Redesigning a nanobody against a bacterial protein

The target is a bacterial pyridoxamine 5'-phosphate oxidase N-terminal domain-containing protein.

Target sequence: MMNEQVKKILENNLWEAATVCSKGFPNVVPVGFKAVLDDGRLAIGDVFLKQTLENIEANHRIAISAFDPKTTEGYQIKGRADYVTDGPVVEKFKALAEELFHGACTTKGAVIITPEKIVVTTPGPDNKKILPLE

Starting nanobody, numbered sequentially along the chain: QVQLVESGGGLVQPGRSLRLSCAASGYNVLYNVAAWYRQAPGKQRELVASIYGNWLTVYADSVKGRFTISRDNGKNTVYLQMNSLKPEDTAVYYCNVGLKTYWGQGTQVTVSS

In silico complex, binder last:
């Protein structure tokens, strides 16, 4: 289960997803097809993901950054990413892509992210604190 | 708390234009997915237009070439420009963000002689 403040920021703001290739070059992309799952994992629908998927397949590492631009409250979630092509998360993202974009984009799968470290990025006294996982 | 407030609806004659606005608070619309839906009396709510980032937009066939979805990054606001309005465009128009999670209260558009 995700901390309620972290969940609020993740649900209501854009995510920047960071991955690295096997040579150590970073890749960072904005992600809008996304969800916080009931068990505290994160999900990204596979829409316009190319280098991100290649990096995940190679090393399973990802960081998600999100923040509220009005308050500056923010978090970085580091974790393991696994690409899946079936199951209820994938089916939900497929249905959303079909309804919202009528085939102009499709999703073949989802990236499932298991958090390993949650870092406060909010400026001020809590900056860089590590939050407990649930 | 996320709030979406639609405005800009009204009664207009066929062939005229309206611009709908959806002002968001508690949700950041920049580069996220946003959409306009509409619901006419006795009908199911239907997608009118959607936008993802600055590069992907989709329109219902019945509004292509007449309606344009856009957003203003500085105002946290999504727009629907509706040109060449027809009586069949009469409906309550709803703003949606968060992949169908958050909805506004709706704004009425009535196109009649």
């Amino acid at each position: 289960m995700m901390n309620e403040q972290v969940k609020k920021i993740l649900e209501n703001n854009l995510w920047e997803a960071a991955t690295v290739c096997s040579k150590g070059f970073p890749n960072v992309v904005p992600v809008g097809f996304k969800a916080v799952l009931d068990d505290g994992r994160l999900a990204i629908g596979d829409v316009f993901l190319k280098q991100t998927l290649e990096n995940i397949e190679a090393n399973h590492r990802i960081a998600i950054s999100a923040f509220d631009p009005k308050t500056t409250e923010g978090y970085q979630i580091k974790g393991r990413a696994d690409y899946v092509t079936d199951g209820p998360v994938v089916e939900k993202f497929k249905a959303l892509a079909e309804e919202l974009f009528h085939g102009a984009c499709t999703t073949k799968g989802a990236v499932i992210i298991t958090p390993e470290k949650i870092v406060v990025t909010t400026p001020g006294p809590d900056n860089k604190k590590i939050l407990p996982l649930e | 708390q996320v709030q979406l407030v639609e405005s800009g609806g009204g009664l207009v004659q066929p062939g005229r234009s309206l611009r709908l606005s959806c002002a968001a608070s508690g949700y950041n619309v920049l580069y996220n997915v946003a959409a306009w839906y509409r619901q006419a009396p006795g009908k199911q709510r239907e997608l009118v237009a959607s936008i993802y980032g600055n590069w992907l937009t989709v329109y219902a066939d019945s509004v292509k070439g007449r309606f344009t979805i856009s957003r203003d990054n500085g105002k946290n606001t999504v727009y629907l420009q509706m040109n060449s309005l027809k009586p069949e465009d009469t409906a309550v128009y709803y703003c949606n963000v968060g992949l169908k999670t958050y909805w506004g209260q709706g704004t009425q558009v009535t196109v009649s002689s």

All structures and binding outcomes here are computed predictions, not measurements.

In the first trial, G53F in the binder is expected to raise affinity for the target. Glycine at this position in the CDR2 loop has no lasting contact, while phenylalanine rests against target P30 and F48. The ring probably covers nonpolar surface that glycine leaves open. G53F becomes part of the baseline, the best design so far, on which each new trial builds.

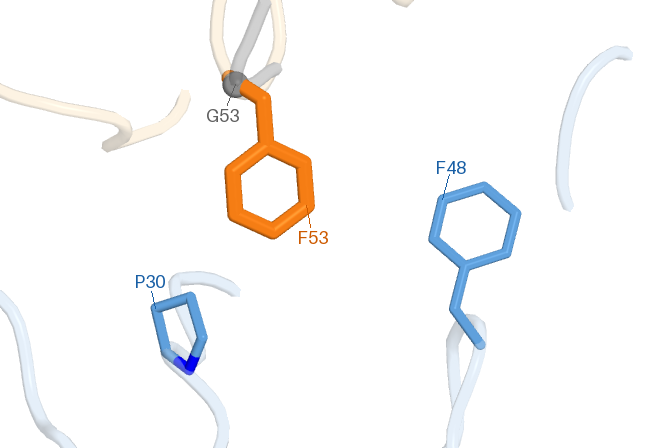
G53F beside target P30 and F48, with the old residue in gray, the new one in orange and the target in blue. Each close-up shows one of several predicted models, with close polar atoms joined by dashes; only those that persist from model to model count as bonds in the text.

With K100G/T101I in CDR3, the modelled complex seems more loosely bound. Binder K100 lies against target L96 and E99 and forms a salt bridge with the latter, all of which glycine gives up. Position 101 has no stable contact either way, so losing the lysine is the likelier cause, though the changes are not tested apart. Neither is kept.

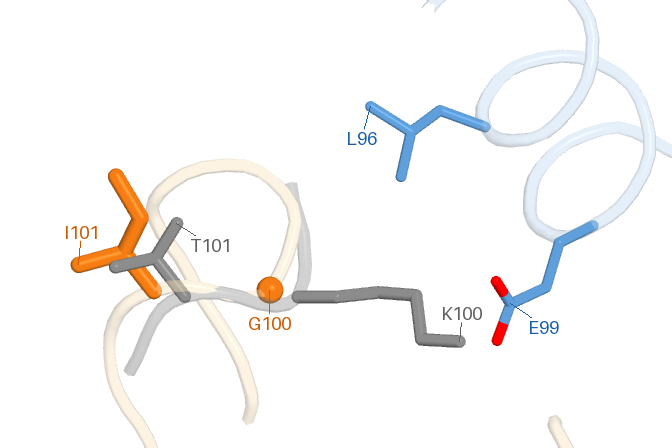
K100G/T101I with target L96 and E99.

The binder is next changed by N28A/Y52R, and binding is predicted to suffer badly. In the baseline, binder N28 makes a backbone hydrogen bond with target N12 and touches N13 and P69. Binder Y52 hydrogen-bonds to the backbone of target G32, amid F33, F48 and F101. The variant cannot be placed reliably, so its contacts are unknown. Burying a charge among phenylalanines is a plausible problem, but N28A may contribute too. The pair is dropped.

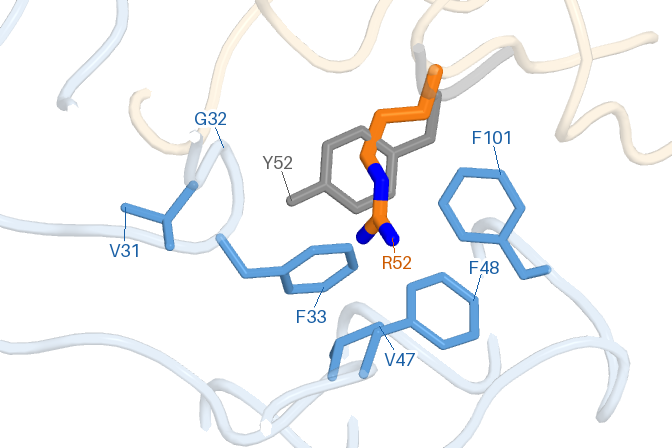
Y52R, overlaid on the earlier design's pose, with target G32, F33, F48 and F101.

It would seem that L30A/Y52M leaves predicted affinity higher. Binder position 30 only grazes target L14, before and after. M52 gives up tyrosine's hydrogen bond but still meets target G32, F33, F48 and F101, and binder F53 now reaches target G32 as well. Flexible, nonpolar methionine may fit more easily beside that ring, although the credit cannot be divided between the changes. Both enter the baseline.

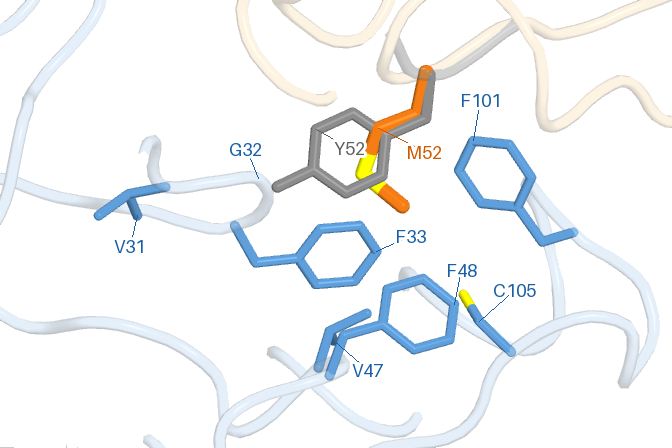
Y52M among target residues including G32, F33, F48 and F101.

L56N in the binder's CDR2 is expected to lower affinity sharply. Leucine sits against target F48, F101 and C105, and with asparagine no dependable binding arrangement emerges. The side chains are similar in size, which suggests that polarity is the trouble: an amide would shed water here and find little to hydrogen-bond with. L56 stays.

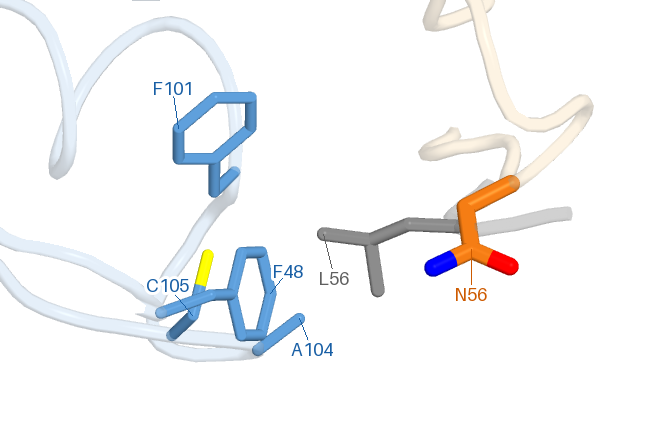
L56N with target F48, F101, A104 and C105.

With Y27R in CDR1, the predicted complex seems far more loosely bound. Binder Y27 leans on target N12, whereas the arginine variant has no trustworthy placement. A flat ring may suit that surface better than a flexible charged chain, though so modest a contact hardly explains the size of the loss. The baseline keeps tyrosine.

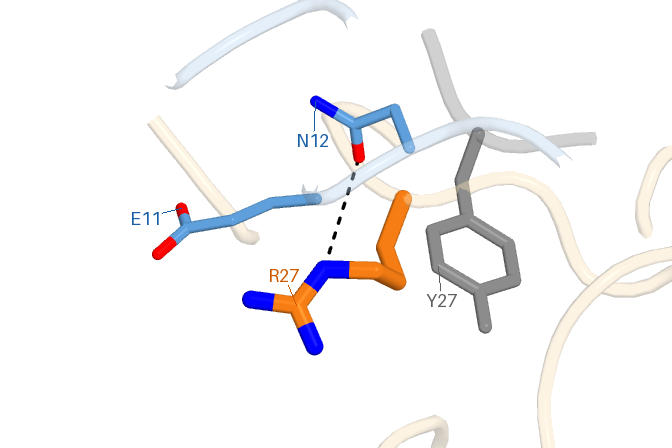
Y27R near target E11 and N12.

The next trial changes the binder by N32G/M52I, and the computed result is weaker binding. Binder N32 only brushes target N13, L14, V31 and K34, and its replacement just skims target G32. I52 retains target G32, F33 and F101 but loses F48. Elsewhere, binder Y31 and S50 gain packing against target P30 and L100 respectively, while binder L47 leaves target H102. Branched isoleucine may fit less well, or glycine may loosen CDR1. Neither change is carried forward.

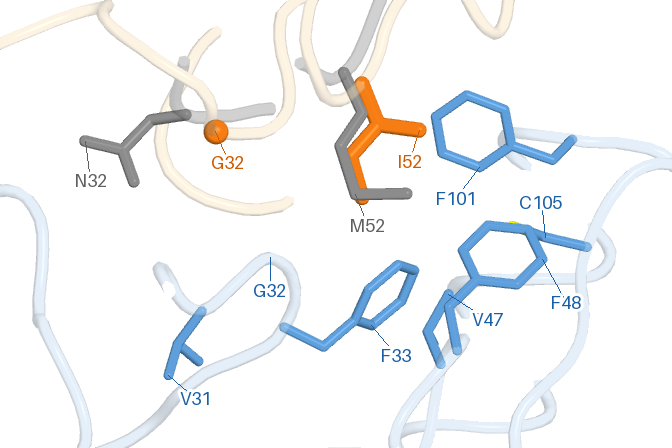
N32G/M52I with target residues including G32, F33, F48 and F101.

N32S would appear to leave predicted affinity about where it was. The binder asparagine's faint contacts around target L14 disappear, and serine establishes no steady ones of its own. Those light touches evidently contribute little. With nothing gained, the baseline retains N32.

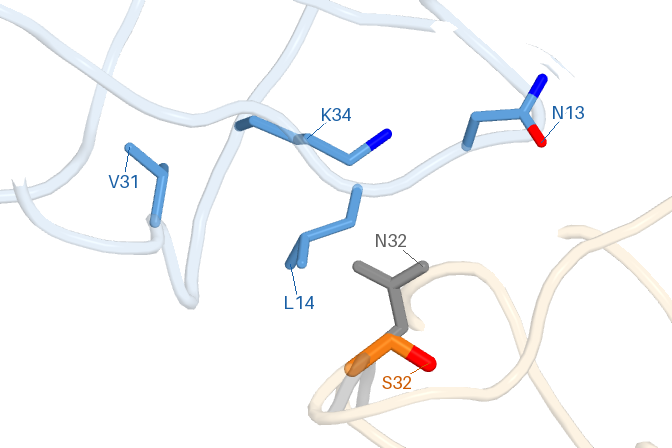
N32S with target N13, L14, V31 and K34.

K100L in the binder is expected to strengthen binding. Leucine gives up the salt bridge to target E99, keeps contact with target L96 and adds the target's own L100. An exposed salt bridge often earns little because water competes for both charges, so burying leucine against the leucines of this helix is plausibly the better trade. K100L joins the baseline.

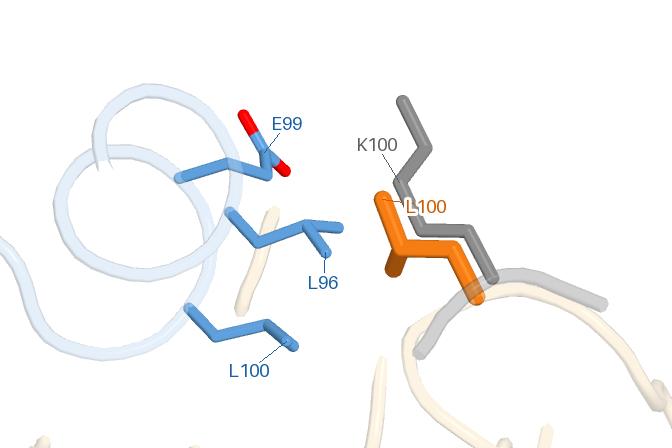
K100L with target L96, E99 and L100.

With F53R, the modelled complex seems less tightly held. In the current baseline, binder F53 covers target P30, V31 and G32, while arginine instead hydrogen-bonds to the backbone of P30. Binder M52 also shifts from target G32 to F48, and binder N32 loses its packing against target L14. The new bond apparently cannot repay the loss of the ring's broad contact, and F53 remains.

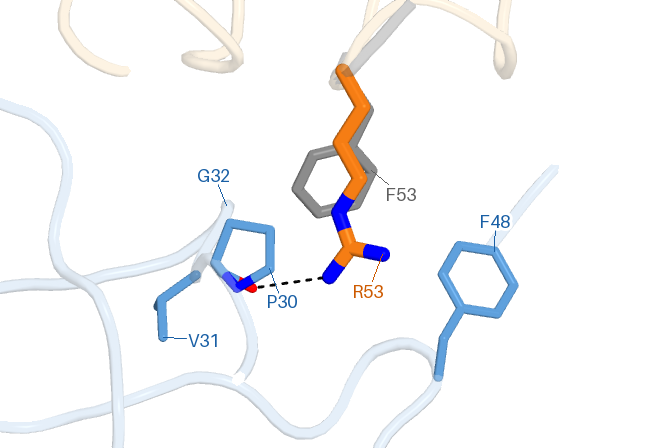
F53R with target P30, V31, G32 and F48.

The binder is then changed by Y27N, and a large loss of binding is predicted. The tyrosine's contact with target N12 disappears, and asparagine only grazes target K70. Together with Y27R, this suggests that the aromatic ring matters, whether for meeting the target or for shaping CDR1. The change is discarded.

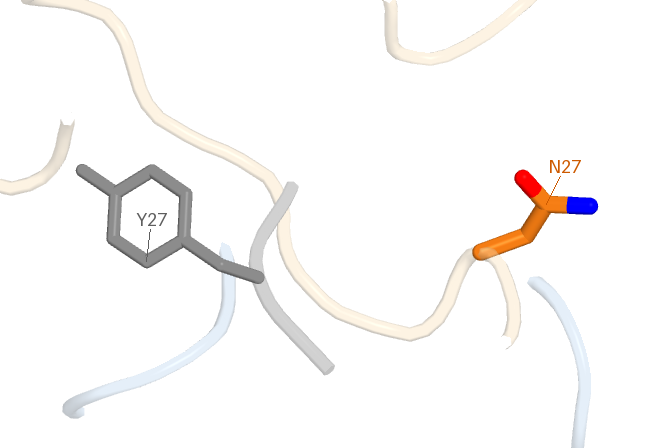
Y27N, with the old binder overlaid on the new pose and no target residue near enough to draw.

It would seem that Y27T/L99N leaves computed affinity much lower. Binder T27 still touches target N12 and even hydrogen-bonds to it, while binder N99 meets target F33 and L96 just as leucine does. Contact with target L100 passes from binder Y37 to V33, and binder N32 loses target L14. These shifts alone do not explain the drop. Removing the ring at 27 and pressing an amide against nonpolar side chains at 99 could each be costly, and neither change is kept.

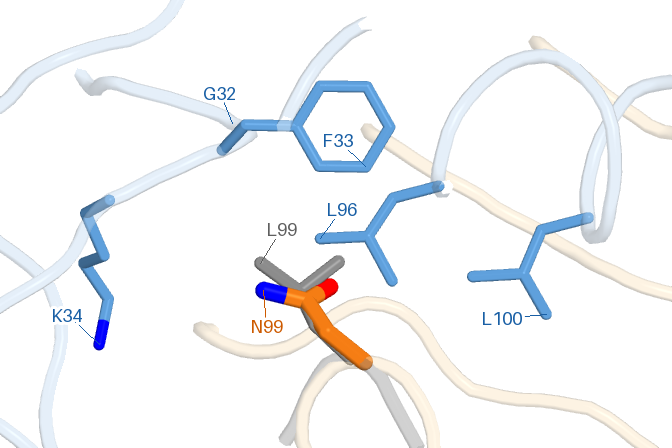
L99N with target residues including F33, L96 and L100.

F53P/L100I in the binder is expected to reduce affinity greatly. In the baseline, binder F53 spans target P30 to G32, and binder L100 meets target L96 and L100. The variant settles into no reliable position. Both replacements are nonpolar, so shape is the suspect: proline removes the aromatic ring and constrains the backbone, while isoleucine branches closer to the backbone than leucine. Their effects cannot be separated, and the baseline stands.

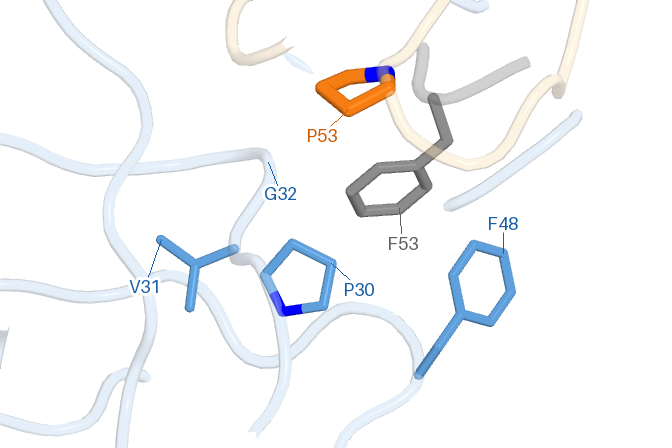
F53P, overlaid on the earlier design's pose, with target P30, V31, G32 and F48.

With N54D, the predicted complex seems about as tightly bound. Neither residue at this CDR2 position holds a contact with the target, which may be why the added charge is tolerated. A hydrogen bond appears between binder N32 and target K34 without evident benefit. The change is not adopted.

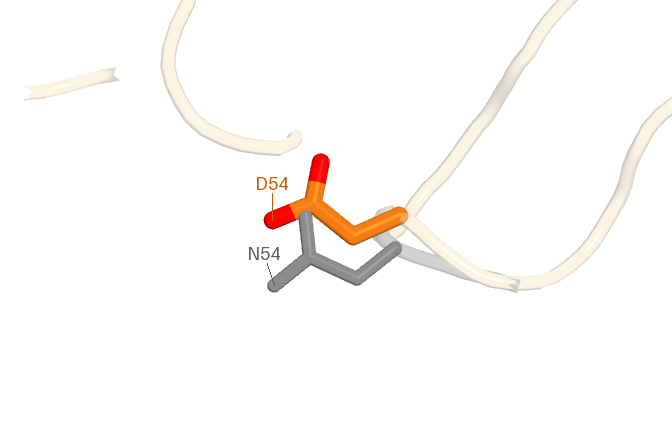
N54D, with no target residue close enough to show.

Changing the binder by I51T has essentially no net effect on computed binding. Isoleucine and threonine both make only glancing contact with target F101. A more polar side chain probably costs little where it is so lightly engaged, even next door to M52. The baseline keeps I51.

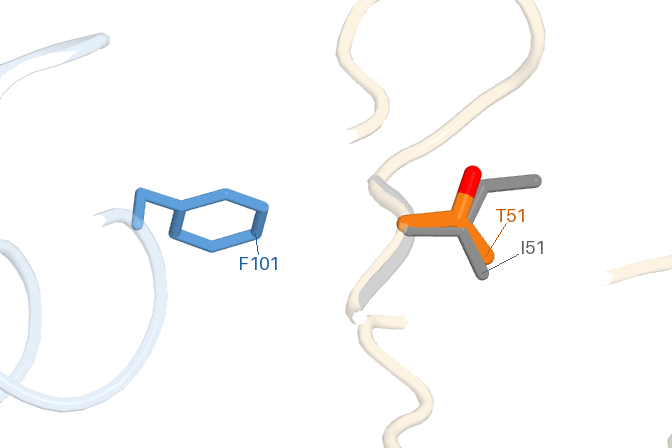
I51T beside target F101.

G26F/L100N would appear to leave predicted affinity lower. Binder position 26 goes from brushing target N12 to making a backbone hydrogen bond with it. Binder N100 keeps target L96 and hydrogen-bonds to E99, but loses target L100. Giving up that nonpolar contact is a reasonable explanation given K100L, though the bulk of F26 may also matter. Despite the added hydrogen bonds, the pair is set aside.

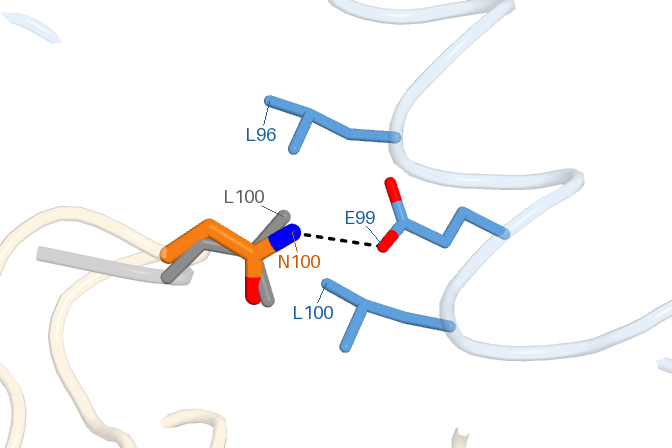
Binder L100N with target L96, E99 and L100.

N32Y/S50W in the binder is expected to weaken binding severely. In the baseline, binder N32 rests on target L14, while binder S50 hydrogen-bonds to the backbone of target L100 and lies against F101. No credible placement is found for the variant. Both new side chains are much larger, so crowding is likely, and tryptophan also removes serine's hydroxyl. Either change could be responsible, and neither is retained.

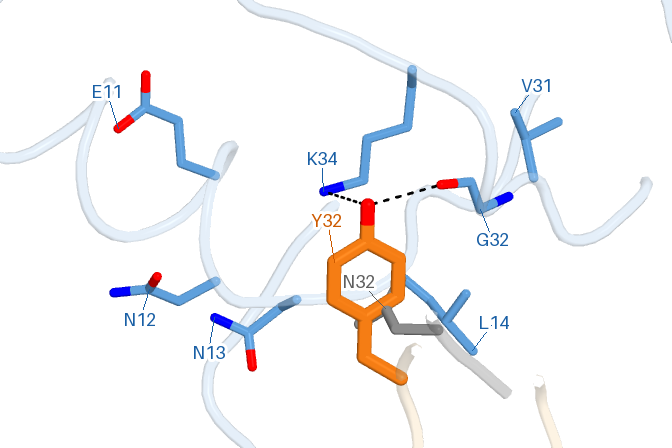
N32Y with target residues including N13, L14, V31 and K34.

With S50D, the modelled complex seems much more loosely bound. Aspartate sits against target L100 and F101, but the hydrogen bond to the target backbone is gone. Unlike serine, charged aspartate cannot donate a hydrogen bond, and burying it beside nonpolar residues is probably expensive. S50 stays.

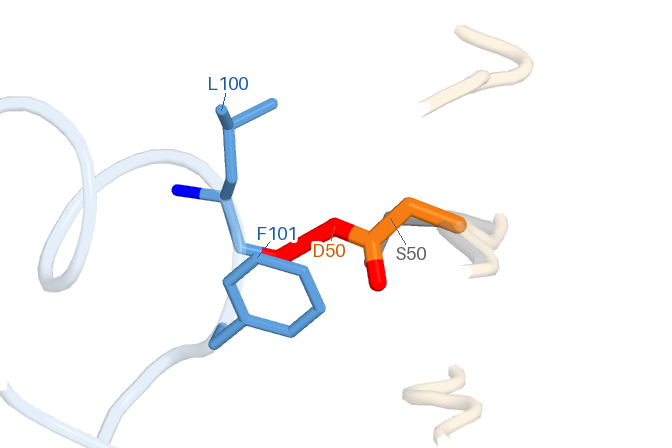
S50D with target L100 and F101.

The best design overall carries L30A/Y52M/G53F/K100L and is predicted to bind far better than the starting nanobody, with a confidently modelled interface.

Final sequence: QVQLVESGGGLVQPGRSLRLSCAASGYNVAYNVAAWYRQAPGKQRELVASIMFNWLTVYADSVKGRFTISRDNGKNTVYLQMNSLKPEDTAVYYCNVGLLTYWGQGTQVTVSS

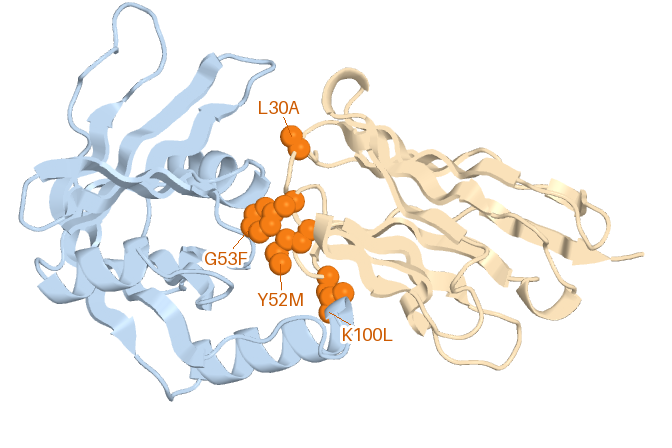
The final complex, with the target in pale blue, the binder in pale orange and side chains that differ from the start as orange spheres.

Against this target, the predictions favor well-fitted nonpolar side chains in CDR2 and CDR3. They prefer an aromatic ring at binder 53 over target P30 to G32, leucine at 56 against target F48, F101 and C105, and leucine at 100 against target L96 and L100. Flexible methionine at binder 52 and leucine at 99, both beside target F33, also look suitable, though that evidence comes from paired changes.

Around this core, the predictions favor keeping tyrosine at binder 27 beside target N12, and a small hydrogen-bond donor at 50 facing the target backbone. Binder N28 and Y102 also hydrogen-bond to target N12, and binder Y37 to target E99, but their individual worth is untested. Binder positions 32, 51 and 54 tolerate the modest changes tried there alone. The things to avoid are charges or amides against the target's nonpolar patches, probably extra bulk at binder 32 or 50, and trading a well-packed side chain for a hydrogen bond.